Target, a heavy metal transport/detoxification protein from Chlorobium, or one domain of it: MQKEFVVTGMRCSSCENLVKEALEELYGVEEVRVSHSEGVVAVSYEPSMVSSAAMIAVIEEQGFKVVS

Starting binder, a 125-residue nanobody: QVQLQESGGGLVQPGGSLRLSCAASGLTFYILAMGWFRQAPGKEREFVAMIMWKRGRTDYADSVKGRFTISRDNGKNTVYLQMDSLKPEDTAVYYCAAKQNYYLFSTSESKFDSWGQGTQVTVSS

Predicted starting complex, target first:
Amino acid sequence: MQKEFVVTGMRCSSCENLVKEALEELYGVEEVRVSHSEGVVAVSYEPSMVSSAAMIAVIEEQGFKVVS
Amino acid sequence: QVQLQESGGGLVQPGGSLRLSCAASGLTFYILAMGWFRQAPGKEREFVAMIMWKRGRTDYADSVKGRFTISRDNGKNTVYLQMDSLKPEDTAVYYCAAKQNYYLFSTSESKFDSWGQGTQVTVSS
Repeated sequence: MQKEFVVTGMRCSSCENLVKEALEELYGVEEVRVSHSEGVVAVSYEPSMVSSAAMIAVIEEQGFKVVS
Repeated sequence: QVQLQESGGGLVQPGGSLRLSCAASGLTFYILAMGWFRQAPGKEREFVAMIMWKRGRTDYADSVKGRFTISRDNGKNTVYLQMDSLKPEDTAVYYCAAKQNYYLFSTSESKFDSWGQGTQVTVSS
């Protein structure tokens, strides 16, 4: 299953790596793509193993804000 | 509930080595990271090392980098701390801790949910 989050506060490529690495620590997350210039986090995941709420919490704990 | 049991502490000479172990039991399904803290007499408890459970990313306090190695065995729900080149300054009670919250990379003790009883490590000349 795929989900695209709109995320504000990412200002550089190191922010991309931080978000990607954090999401990859969640069981059920398969693939993560991050663009700080577009403000987007795209995730491929198994919905029976991980929720959107968990992924949002992980993104926001890195210091960024999920708008949608 | 997660219960943590440390082992492997003891008395060692400067330059020596010890290996600590910490076995987790109970509701271990939700563990996202495990780590070690230490508290020397008269000091606040300080971070030593952490390992992320799924992918094995590690983090170390500057004071132990290059001397201590954290590792895990997911099949045994056990984390290890290999302590080499021990110094008298490493003397402390060492606590195992587990993280089940989404503050994944934080090394703050307030972001660890479960704690062991501690094991004494004494390095004396």

The site is an acidic patch. One helical stretch of the target supplies L18, E21, A22, E24 and E25, a loop runs from L26 to V29, and another helical stretch supplies V58, E61 and Q62. The binder meets it with CDR2 (positions 52 to 57) and CDR3 (102 to 105), numbered sequentially rather than by an antibody scheme. All structures and outcomes here are model predictions, untested by experiment.

## Round 1: L32P/Y103L

The binder's L32, in CDR1, has no lasting target contact, and Y103 rests against target E61. The variant is predicted to bind far more tightly than the start and becomes the best design so far. L103 reaches both E61 and Q62, P32 grazes E25, and the backbones of binder W53 and K54 gain hydrogen bonds to E25. Binder Y102 trades target A54 and A57 for A22. The loops may seat better, though neither mutation can be credited alone.

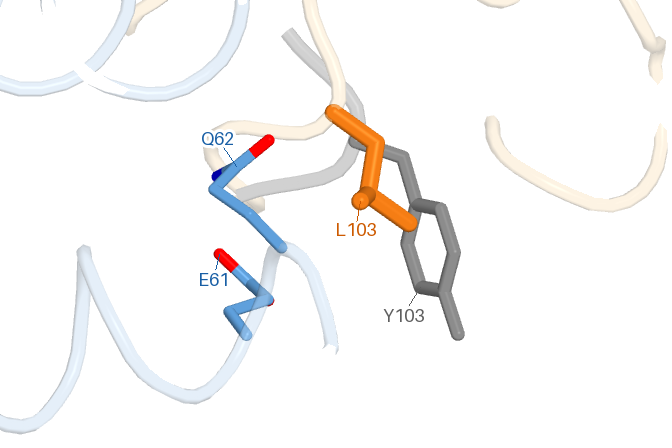
Y103L by target E61 and Q62, with the old binder laid onto the new pose; old side chains are gray, new ones orange and target residues blue. Here and below, any dashes link polar atoms that lie close in one sampled model; the discussion ignores those that don't recur across predictions.

## Round 2: R55K/L104N

Binder R55 forms a salt bridge with target E24 and a backbone hydrogen bond to E25, which L104 also touches. This form is predicted to perform far worse than the best design so far. K55 keeps both bonds, but N104 hydrogen-bonds to target E61, the pose shifts, and W53 loses its bond to E25. The polar asparagine may pull CDR3 out of place.

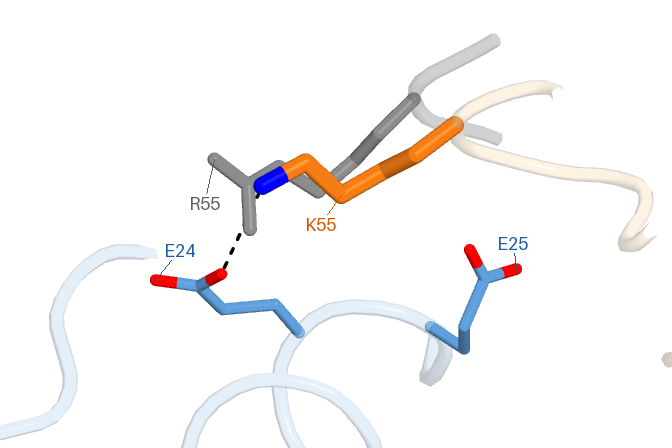
R55K beside target E24 and E25.

## Round 3: P32M/F105L

Binder P32 brushes target E25, and F105 lies against L18. From what the model says, the pair likely weakens binding greatly. The variant cannot be placed reliably, so contacts offer no explanation. Losing proline's rigidity could unsettle CDR1.

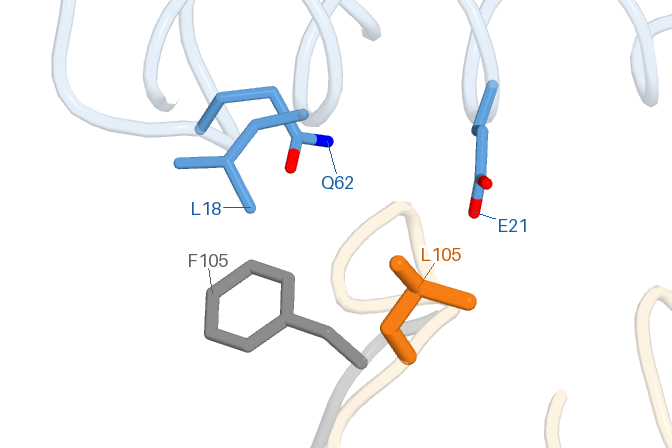
F105L on the earlier design's pose, near target L18, E21 and Q62.

## Round 4: L103K/L104R

Binder L103 touches target E61 and Q62, and L104 touches E25. Predicted binding is judged far worse than that of the best design so far. No dependable pose emerges. Positive charges look suited to these glutamates, but the leucines' compact nonpolar shape may matter more.

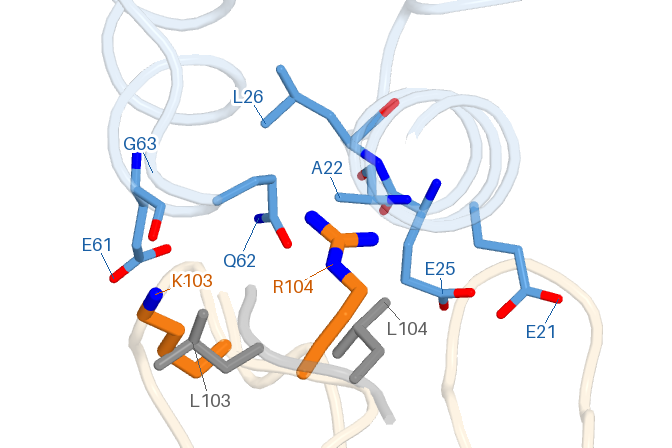
L103K/L104R on the earlier design's pose, near target E25, E61 and Q62.

## Round 5: R55T/F105L

Binder R55 pairs with target E24, and F105 contacts L18. The model suggests that the mutations leave affinity much lower than before. T55 hydrogen-bonds to E25 but misses E24, L105 only skims A22, and W53 loses its bond to E25. Both replacements seem too short to reach the old partners.

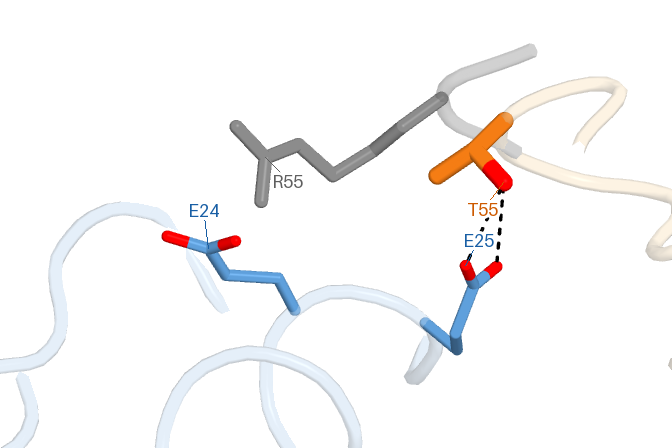
R55T beside target E24 and E25.

## Round 6: P32L/M52I

Binder P32 sits lightly against target E25, and M52 more firmly. Following these mutations, the modelled complex is far less stable. Its geometry is uncertain. Restoring L32 may undo part of round 1, or branched isoleucine may fit E25 less well than flexible methionine.

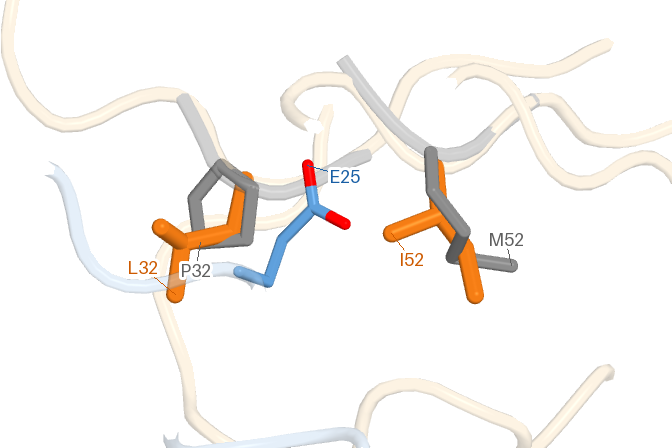
P32L/M52I on the earlier design's pose, by target E25.

## Round 7: F29L/F105R

Binder F29, in CDR1, makes no persistent target contact, while F105 touches target L18. The variant is predicted to bind about as tightly as the best design so far, and is not kept. L29 stays off the interface. R105 holds on to L18 and adds a salt bridge with E21, yet the pair brings no net gain, which the contacts do not explain.

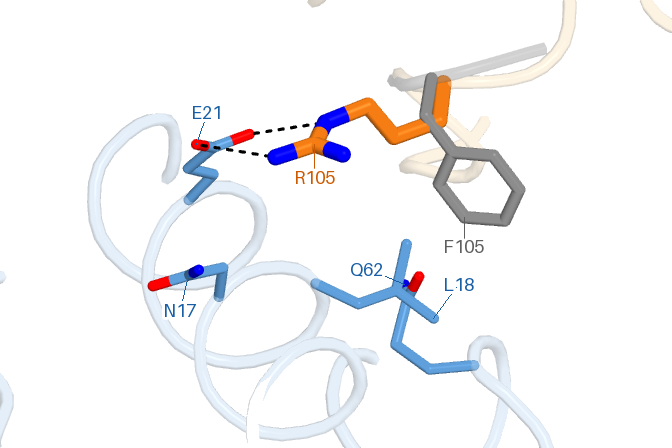
F105R among target N17, L18, E21 and Q62.

## Round 8: K54A/Y102W

Binder K54 hydrogen-bonds to the target backbone at E24, L26 and V29. Y102 lies against target A22, E25, L26 and V58, and its backbone bonds to E61 and Q62. This form is expected to perform far worse against the target. The model finds no convincing arrangement. Alanine cannot supply lysine's side-chain bonds, and tryptophan may crowd the space between the helices.

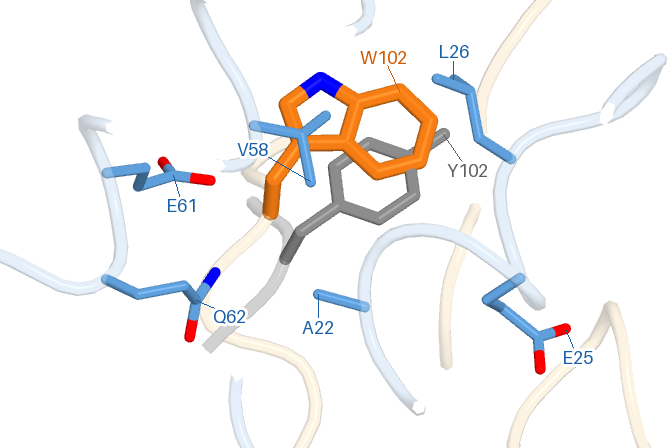
Y102W on the earlier design's pose, among target A22, E25, L26 and V58.

## Round 9: Y30K/L103F

Binder Y30, in CDR1, leans on target Y27, and L103 on E61 and Q62. According to the model, binding likely falls sharply. The pose is unresolved. Losing the tyrosine pairing could be responsible, as could returning a ring to position 103.

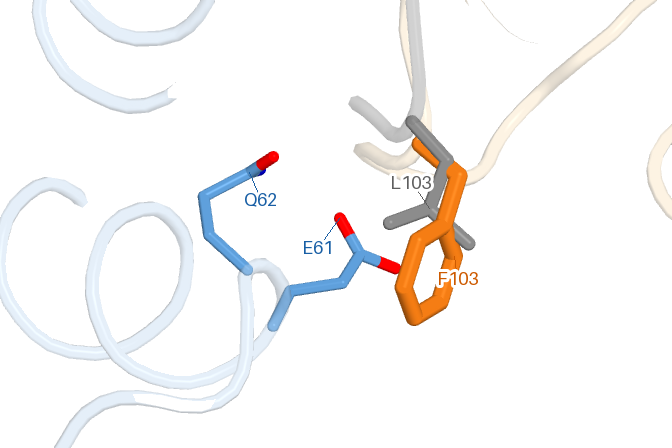
L103F on the earlier design's pose, by target E61 and Q62.

## Round 10: L103N/F105H

Binder L103 covers target E61 and Q62, and F105 meets L18. Compared with the best design so far, predicted binding is judged worse. H105 keeps L18 and hydrogen-bonds to E21, but N103 hardly reaches its two partners. The new bond apparently fails to repay the looser fit.

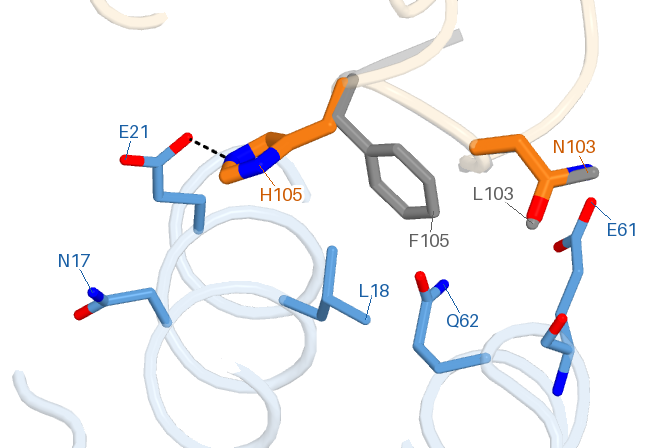
L103N/F105H near target L18, E21, E61 and Q62.

## Round 11: R55L/R57I

Binder R55 and R57 form salt bridges with target E24 and E21, respectively. The model suggests that the mutations leave affinity far lower. It cannot settle on a pose. Nonpolar side chains cannot make either bridge, which probably costs CDR2 its hold on the acidic helix.

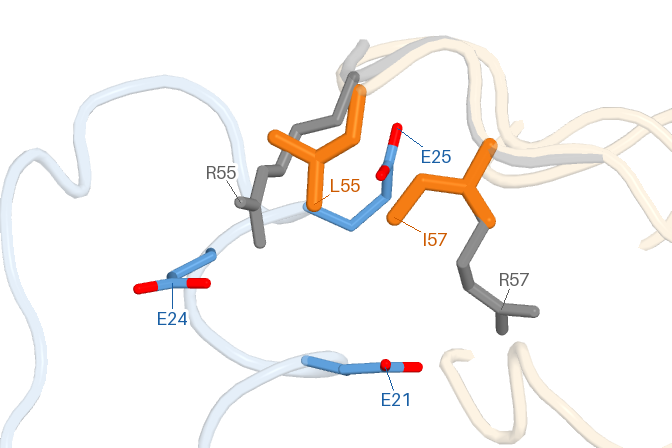
R55L/R57I on the earlier design's pose, by target E21, E24 and E25.

## Round 12: R57D/L103A

Binder R57 pairs with target E21, and L103 touches E61 and Q62. With these mutations, the computed complex is much less stable. No trustworthy pose results. Aspartate would be expected to repel E21, and alanine offers little surface for packing.

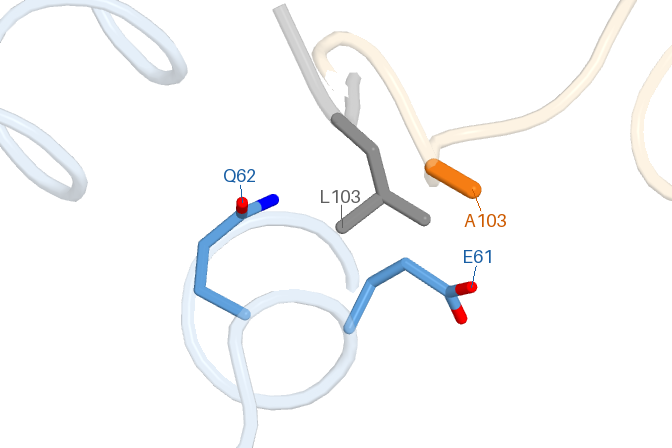
L103A beside target E61 and Q62.

## Round 13: P32L/N101L

Binder P32 and N101 make only glancing contact with target E25 and E61, respectively. The variant is predicted to bind far less tightly than the best design so far. Its placement is unreliable. Such light contacts explain little, so these positions may matter through loop shape.

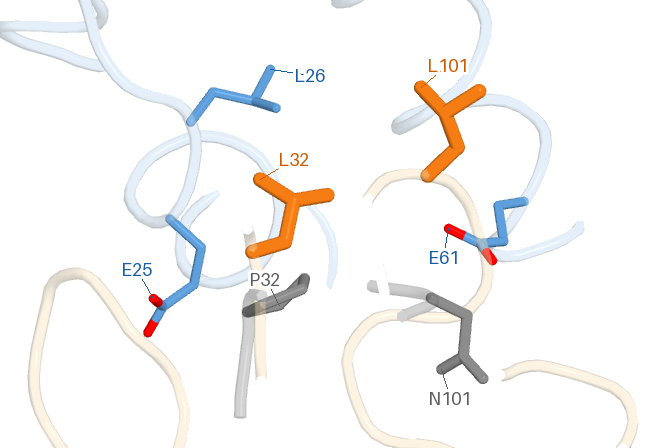
P32L/N101L near target E25, L26 and E61.

## Round 14: L103A/F105W

Binder L103 rests on target E61 and Q62, and F105 on L18. This form is predicted to perform much worse. A103 loses Q62, and W105 leaves L18 for E21 and A22. Binder Y102 slips back to target A54 and A57, and the W53 and K54 backbone bonds to E25 vanish. The altered bulk seems to undo the seating gained in round 1.

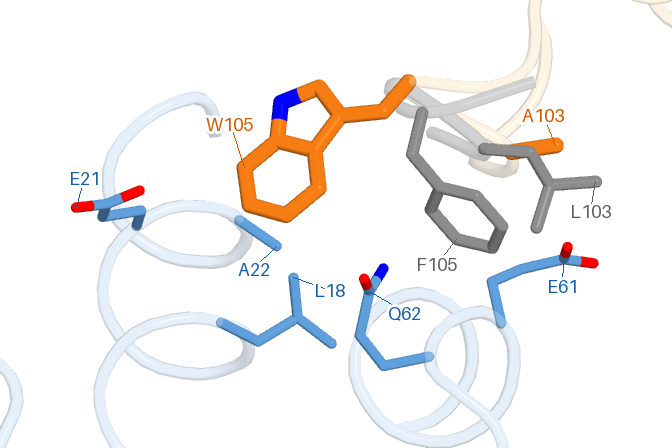
L103A/F105W near target L18, E21, A22, E61 and Q62, with the old binder laid onto the new pose.

## Round 15: R55T/L103Y

Binder R55 bridges to target E24, and L103 contacts E61 and Q62. From what the model says, the pair likely diminishes binding greatly. The pose is uncertain, whereas R55T retained one in round 5. That hints that restoring Y103 adds to the damage.

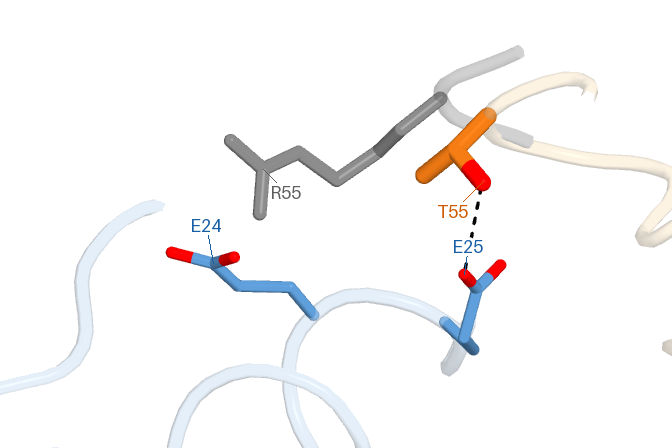
R55T by target E24 and E25.

## Round 16: K54Y/R57H

Binder K54 bonds to the target backbone at E24, L26 and V29, and R57 pairs with E21. Computed binding is judged far worse than that of the best design so far. No clear binding mode appears. Tyrosine cannot mimic lysine's amino group, and histidine is shorter than arginine and mostly neutral, so both anchors are probably lost.

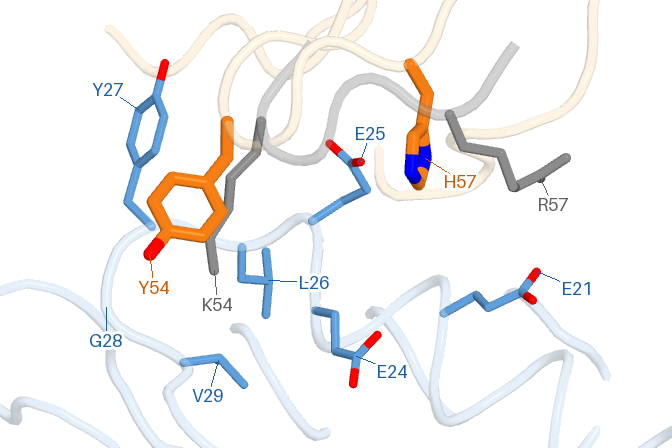
K54Y/R57H near target E21, E24, L26 and V29.

## Round 17: F105R/F112Y

Binder F105 touches target L18, while F112, in CDR3, has no regular target contact. The model suggests that the pair leaves affinity higher than before, and it becomes the best design so far. R105 keeps L18 and forms a salt bridge with E21, and Y112 stays off the interface. Binder R57 takes over the E24 bridge from R55, which now bonds to the backbone of target E30. Since F105R also appears in the neutral round 7, either Y112 helps indirectly or F29L masked a benefit there.

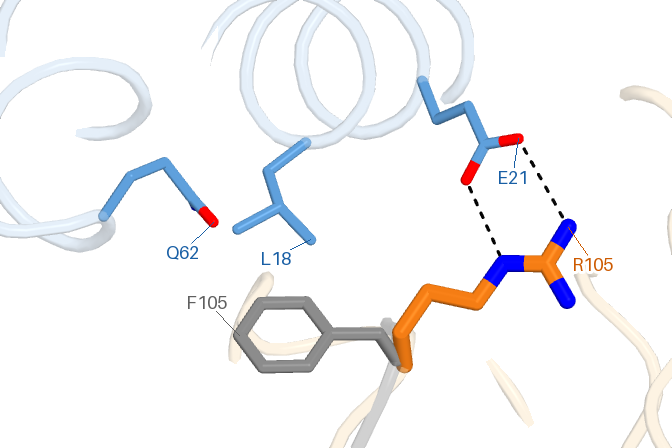
F105R among target L18, E21 and Q62.

## Round 18: W53M/Y102L

The backbone of binder W53 bonds to target E25, and Y102 lies against A22, E25, L26 and V58. Following these mutations, the predicted complex is far less stable. The model cannot place the binder with confidence. Leucine may underfill the tyrosine's space, and the W53 ring may support CDR2.

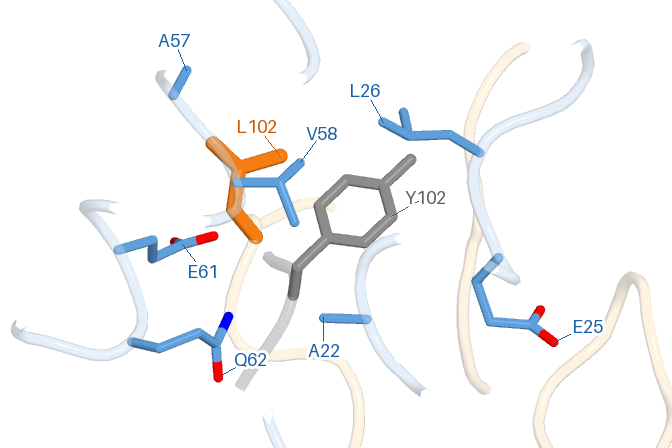
Y102L on the earlier design's pose, among target A22, E25, L26 and V58.

## The resulting design

The best design overall is the round 17 variant, L32P/Y103L/F105R/F112Y relative to the start. It has a confidently modelled interface and is predicted to bind far better than the starting binder.

Final sequence: QVQLQESGGGLVQPGGSLRLSCAASGLTFYIPAMGWFRQAPGKEREFVAMIMWKRGRTDYADSVKGRFTISRDNGKNTVYLQMDSLKPEDTAVYYCAAKQNYLLRSTSESKYDSWGQGTQVTVSS

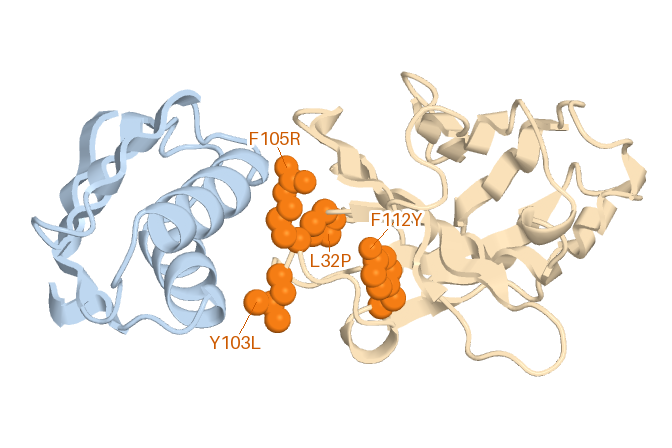
The final complex, with the target pale blue, the binder pale orange and side chains that differ from the start as orange spheres.

## What the target wants

Every round changes two positions, so preferences for single residues are inferences. The predictions favor long, positive side chains along the target's acidic helix: binder K54 for the backbone at E24, L26 and V29, R55 beside E24 and E30, and R57 for E21 and E24. At binder position 105, arginine reaches both L18 and E21, though phenylalanine also serves.

Elsewhere the predictions favor close packing. Binder Y102 fills the space by target A22, L26 and V58, L103 covers E61 and Q62, and Y30 meets Y27. Target E25 is the hub, touched by binder M52 and L104 and bonded to the backbone of positions 53 to 55. Proline is favored at 32, perhaps for loop shape.

The predictions argue against shortening, neutralizing or reversing the CDR2 charges, resizing Y102 or L103, replacing P32, and putting polar or charged residues at 103 and 104 merely because glutamates lie nearby.